Ranking variants of a minibinder against an outer membrane lipoprotein-sorting protein

The target is an outer membrane lipoprotein-sorting protein from Gammaproteobacteria.

Target sequence: MRIPSIAGCALVASVFAANAAKQVDNTFKCHEVAAKKPFSALLVEYRKESSNIKTKTRIYFGSKGIRTERLTEYSDKPYLVVIKNNSSDKMWLVNPIKQYFAEVPRGNSNKTGGVNERRQKQVLGVLSSKPCYGMRSEKQSARRIGETELSVWHCFDNDNKQYLQHYSTLLGVVIRQESQDGQVSELQEISFIDESVNYFLPSSEMQQISIEELITGRLVLQDFVE

Starting binder sequence: MEAFAAAEKVVKEILKNAKNQKETKEFYLYQLDRLFIYLGILFYDDESEEDKKYKEKIKKVVEELIEHFSKKDDELSKDIVFYLKQKKELYLD

The two are predicted to dock like this:
Amino acid sequence: MRIPSIAGCALVASVFAANAAKQVDNTFKCHEVAAKKPFSALLVEYRKESSNIKTKTRIYFGSKGIRTERLTEYSDKPYLVVIKNNSSDKMWLVNPIKQYFAEVPRGNSNKTGGVNERRQKQVLGVLSSKPCYGMRSEKQSARRIGETELSVWHCFDNDNKQYLQHYSTLLGVVIRQESQDGQVSELQEISFIDESVNYFLPSSEMQQISIEELITGRLVLQDFVE
Amino acid sequence: MEAFAAAEKVVKEILKNAKNQKETKEFYLYQLDRLFIYLGILFYDDESEEDKKYKEKIKKVVEELIEHFSKKDDELSKDIVFYLKQKKELYLD
Repeated sequence: MRIPSIAGCALVASVFAANAAKQVDNTFKCHEVAAKKPFSALLVEYRKESSNIKTKTRIYFGSKGIRTERLTEYSDKPYLVVIKNNSSDKMWLVNPIKQYFAEVPRGNSNKTGGVNERRQKQVLGVLSSKPCYGMRSEKQSARRIGETELSVWHCFDNDNKQYLQHYSTLLGVVIRQESQDGQVSELQEISFIDESVNYFLPSSEMQQISIEELITGRLVLQDFVE
Repeated sequence: MEAFAAAEKVVKEILKNAKNQKETKEFYLYQLDRLFIYLGILFYDDESEEDKKYKEKIKKVVEELIEHFSKKDDELSKDIVFYLKQKKELYLD
């Protein structure tokens, strides 16, 4: 399964909170997430040293699309959902608290004549299809855990910042990255499941609004306390 | 374009709320997180001159947020500053 468009790459890259590596060059290159089979996982990001910020994103890579759910730290309730449907090639932003959704305008992503040489920074790390993609690398070790091989890699980005990445041959993606400043991103709760097409569509009970209305919609304090 | 103008409106509202101390720190995180997820999805490989103007306006507001939280000594404010600096470097610089 692949994310074949710039919109799919943007979706995957956007879920990272604070643990990203810079590419060696500044030309945008869509690095496909090429998971070998459908799966879901919980992406957790935090600093090792007493950080109060922990972000959680539930991610579904299905044969029928991609779904990400940004969760509150305390309740696991989603407050922002992003959906890409493979059949229609549409992408939606969803506010599950207010039950609104909006279609992401695809024209801006596809209006250019250049495909992979446009200027845009790429955020790389967990979910990359290659360890240390776009970076200098040194393979440290490999071990077999059942039918999967887990390999550990040291990566060095354009600023010589160091990262430790764990790569799973079973999933075909990086599943953990730790940066030298103590930031950690990792996949937890990995489940090999291919969700039905309804996971990759806005719910039928939700109201469609414009993208501008969704983005400017305020979250009231009540939404987070209760 | 309208999307970037909407993003600027959101970041200005976040700054206003931070200065008025009406929101919890967790609320600031959720608003900022939503903003940068949106910007990451809608940052496309081709930026018009109008898009660049809004990007610069958003960058300036983020810089004010960094200054605001940098004046505080609590650990959550330090974490917010670290977060904002990384997102600014990745998406706005």

None of these binders has been made or tested; their structures and binding effects are all predictions.

1. The first mutant combines R to L at position 34 with K to F at position 87, and its predicted binding is far worse than that of the starting design. Binder R34 hydrogen bonds to the backbone of target G217, whereas leucine can only rest against target L80, L214 and I215. Neither residue at position 87 makes a lasting contact. The lost bond may matter, but the two mutations cannot be separated.

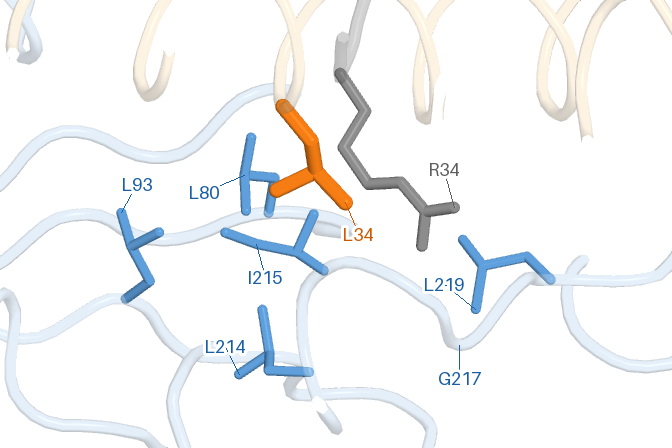
R to L at position 34, with the old side chain gray, the new one orange, and target residues including L80, I215 and G217 blue. In every panel, a dashed line is a polar contact in that particular model; the discussion ignores those that don't recur across predictions.

2. With E to K at position 2, the modelled interaction is essentially unaffected. The glutamate only grazes target E212, while the lysine lies against it. Despite the opposite charges, no salt bridge forms, and the starting design remains the running best.

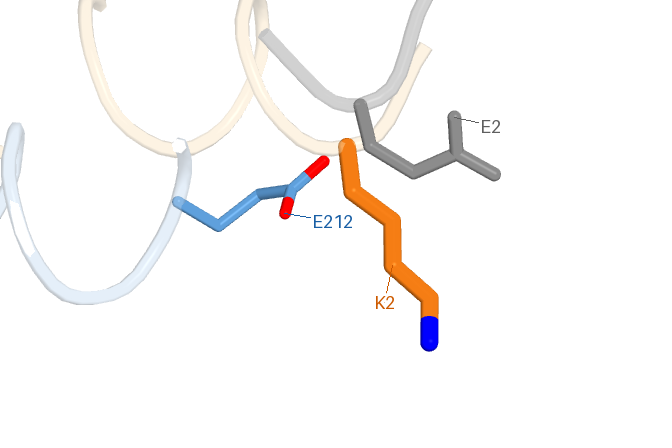
E to K at position 2, beside target E212.

3. For D to L at position 33 with L to Q at position 76, estimated affinity is far lower than that of the running best. Binder D33 forms a salt bridge with target R70 and a hydrogen bond to target Y79, neither possible for leucine. Binder L76 merely brushes target N52 and I53. Losing the aspartate is the likelier cause, although the mutant cannot be placed reliably on the target.

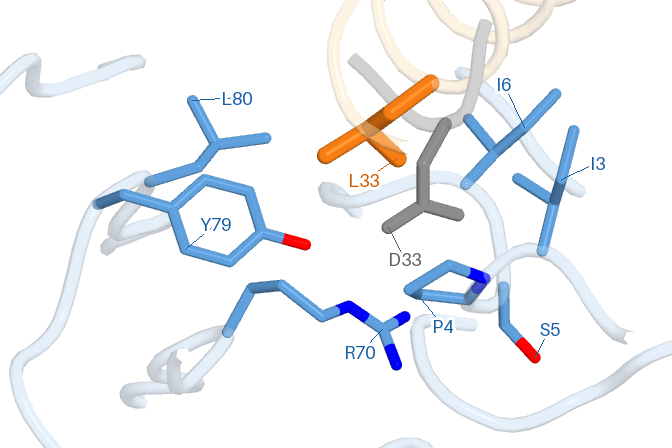
D to L at position 33, with target R70, Y79 and L80.

4. The mutant with A to T at position 6 and Y to G at position 44 is predicted to bind about as well as the running best. Threonine keeps alanine's contact with target I215 and adds E212. The loop tyrosine scarcely reaches target Q120 in this pose, so glycine may have little to lose. Neither mutation is kept.

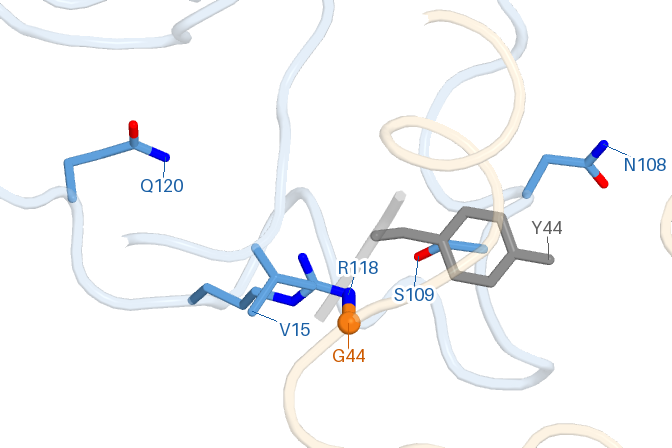
Y to G at position 44, with target S109, R118 and Q120.

5. The computed interaction suffers greatly from Y to N at position 30 together with R to N at position 34. Binder Y30 sits against target T72, Y79 and F224 and hydrogen bonds to the backbone of E73; asparagine retains only a faint contact with Y79. Binder N34 meets target I215 but lacks the bond to G217. Both replacements seem too short, though their shares of the loss are unknown.

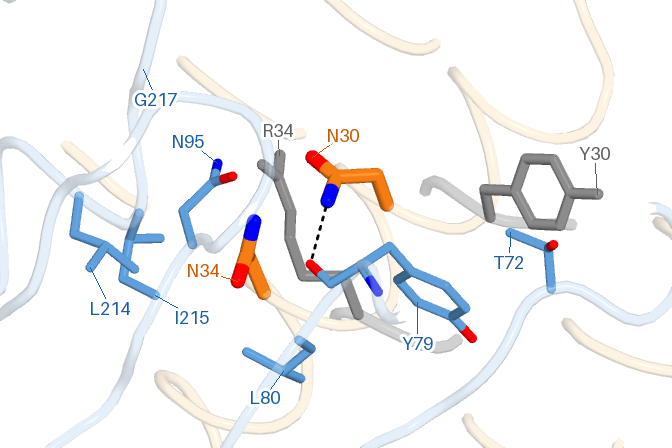
Y to N at position 30 and R to N at position 34, with target T72, Y79 and G217.

6. With E to K at position 2 and Y to E at position 28, affinity is estimated to be higher than that of the running best. Binder Y28 has no stable partner, but E28 forms a salt bridge with target R218. Binder K2 again meets target E212; since it changes little alone, the new salt bridge is the probable source of the gain. The binder also repositions, bringing its R34 against target Y79 and its Y44 against target I6. Both mutations are carried forward.

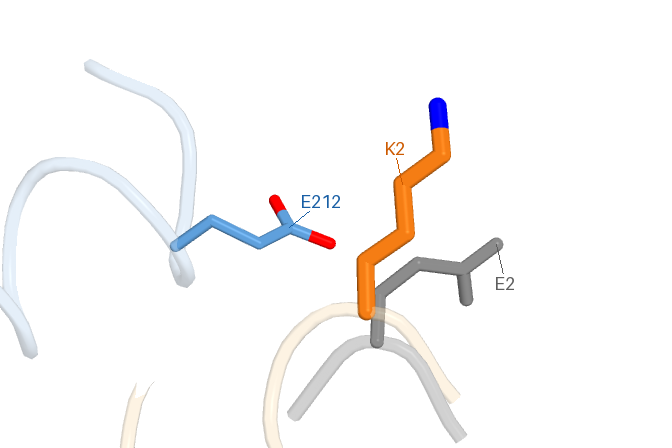
E to K at position 2, with target E212.

7. Compared with the new running best, D to L at position 45 is predicted to bind worse. This loop residue moves from target S109 to V104. The hydrophobic pairing looks reasonable, but the binder shifts, separating its A6 from target I215 and its Y44 from target C9 and breaking a backbone hydrogen bond to target N116. These losses may outweigh the new contact.

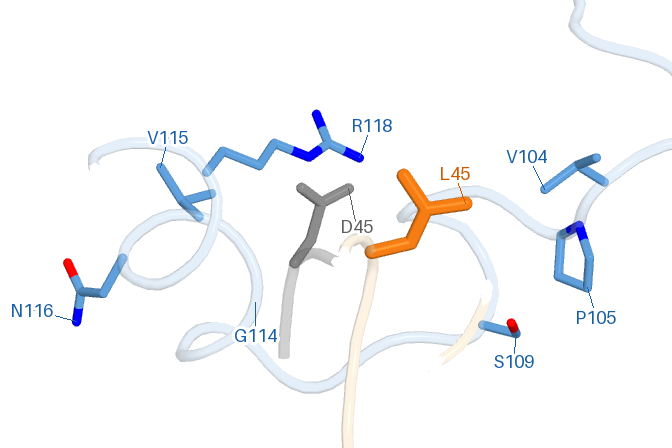
D to L at position 45, with target V104, S109 and N116.

8. The modelled interaction suffers with I to E at position 37. Isoleucine lies against target R70 and L80; glutamate keeps L80 and forms a salt bridge with R70. Meanwhile binder Y44 loses target I6, C9 and A10. The salt bridge apparently cannot repay those losses and the cost of placing a charge beside a hydrophobic residue.

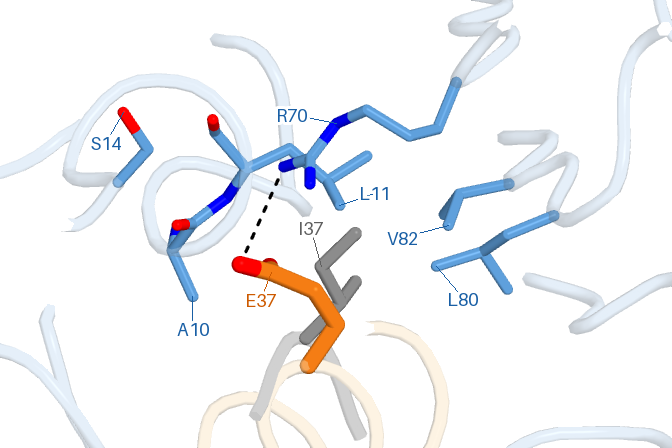
I to E at position 37, with target S14, R70 and L80.

9. For K to L at position 87, estimated affinity falls far below that of the running best. Although close to positively charged target R70, the lysine now contacts target A17 and hydrogen bonds to the backbone of F16. Leucine touches target V15 instead, and contacts of binder R34, F43 and Y44 disappear as the pose changes. The site seems to prefer a long side chain with a polar tip.

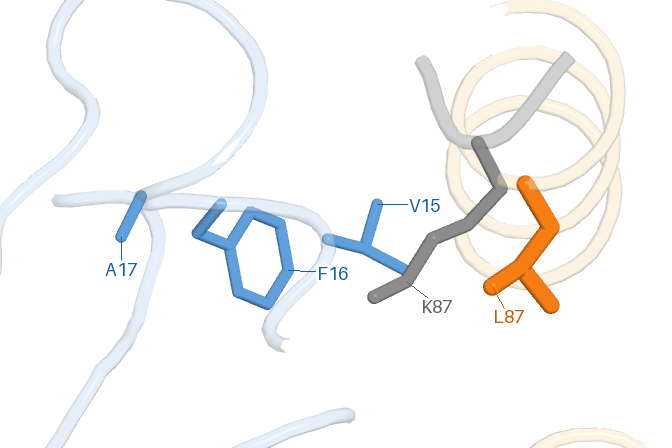
K to L at position 87, with target V15, F16 and A17.

10. K to R at position 87 gives predicted binding roughly equivalent to that of the running best. Arginine stays against target A17 and near R70 but lacks the hydrogen bond to F16. That bond alone is therefore unlikely to explain the leucine result; length and positive charge may count for more. Lysine is retained.

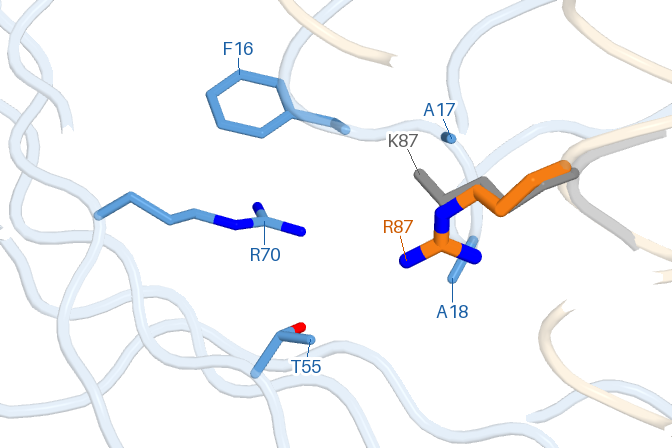
K to R at position 87, with target F16, A17 and R70.

11. Combining A to K at position 6 with R to N at position 34 greatly weakens the computed interaction. Binder position 6 trades target E212 and I215 for T216. Position 34 gives up target Y79, L80, L219 and the bond to G217, touching F224 instead. Each mutant so far that lacks R34 fares far worse, which suggests its reach matters, although each also carries another mutation.

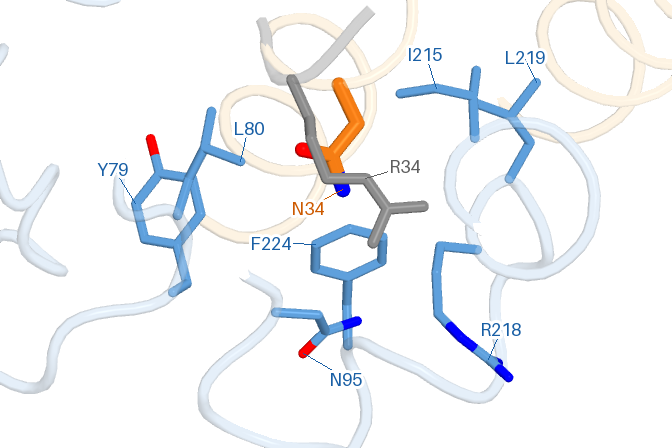
R to N at position 34, with target Y79, L80, L219 and F224.

12. With A to I at position 6 and Y to D at position 44, affinity is estimated to be lower than that of the running best. Isoleucine keeps target E212 but loses I215. The tyrosine now rests on target I6, C9, A10 and R119, a largely nonpolar patch where aspartate finds no lasting contact. Either mutation could account for the decline.

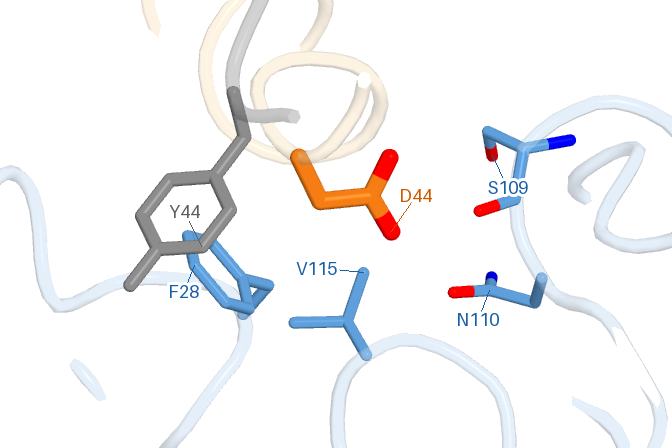
Y to D at position 44, with the old binder laid onto the new pose and target S109, N110 and V115 shown.

13. The predicted interaction benefits from Y to T at position 91. Both residues bond through the backbone to target R118, but threonine loses the contact with target R119. Backbone hydrogen bonds from binder F43 and L90 also vanish, so the contacts do not explain the gain. This mutant becomes the running best.

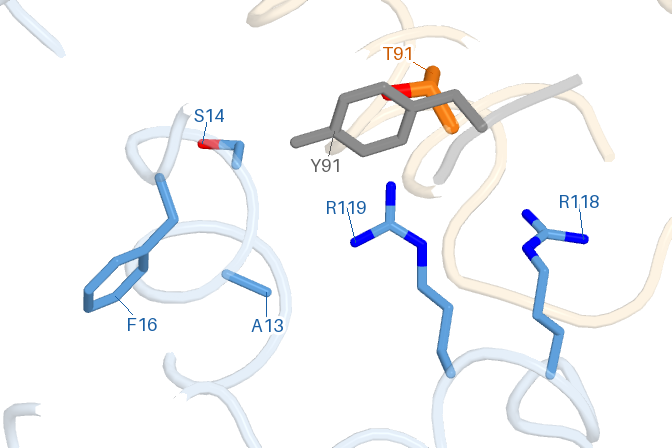
Y to T at position 91, with target F16, R118 and R119.

14. For E to D at position 47 with Q to K at position 86, estimated affinity is close to that of the running best. The shorter aspartate loses a hydrogen bond to target N116, while position 86 exchanges target A18 and N19 for a salt bridge with D181. Binder E89 loses its own bridge to target K22. Gains and losses may cancel, and neither mutation is kept.

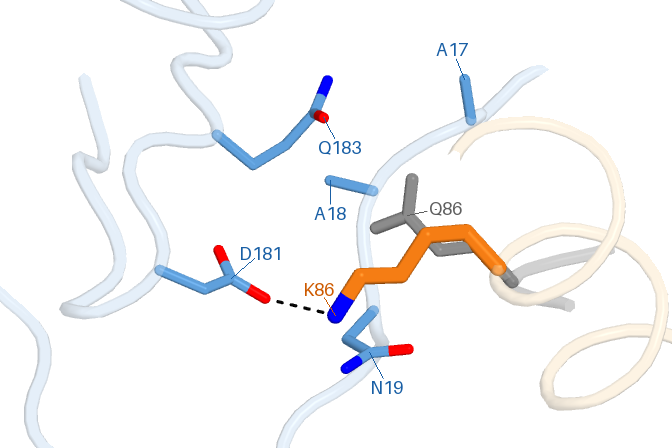
Q to K at position 86, with target A18, N19 and D181.

15. The mutant with A to M at position 3 and L to Y at position 35 is predicted to bind worse than the running best. Methionine adds target P105 and E212 to alanine's contact with I211. Tyrosine presses on target I215, which leucine only skims, and hydrogen bonds to its backbone. However, binder A6 and V10 lose contacts and binder E28 loses its salt bridge to target R218, suggesting that the added bulk disturbs neighbouring interactions.

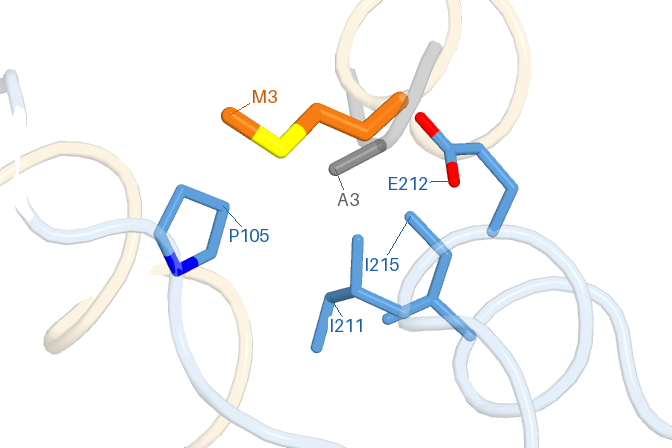
A to M at position 3, with target P105, I211 and E212.

The best design overall carries E to K at position 2, Y to E at position 28 and Y to T at position 91. Its interface is modelled with confidence, and it is predicted to bind far better than the starting design.

Final binder sequence: MKAFAAAEKVVKEILKNAKNQKETKEFELYQLDRLFIYLGILFYDDESEEDKKYKEKIKKVVEELIEHFSKKDDELSKDIVFYLKQKKELTLD

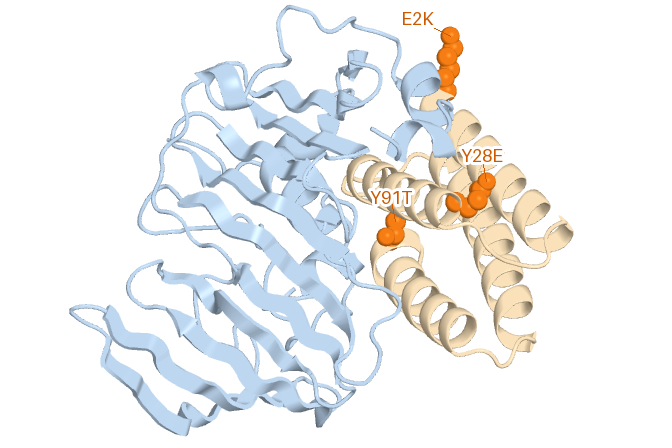
The whole final complex, with the target pale blue, the binder pale orange and side chains that differ from the start as orange spheres.

The predictions favor an interface built on the binder's second helix. It offers acidic E28 and D33 to target R218 and R70, a long R34 to the backbone of target G217, aromatic Y30 to target Y79 and F224, and hydrophobic I37 to target L80. Of these, only position 37 is varied alone. Elsewhere on the binder, the models prefer lysine or arginine at 87, threonine over tyrosine at 91, aspartate over leucine at 45, and possibly an aromatic ring at 44 once the loop meets the target. They disfavor glutamate at 37, leucine at 87 and, on the evidence of paired mutations, shorter side chains at 30 and 34, a nonpolar one at 33 and added bulk at 3 and 35.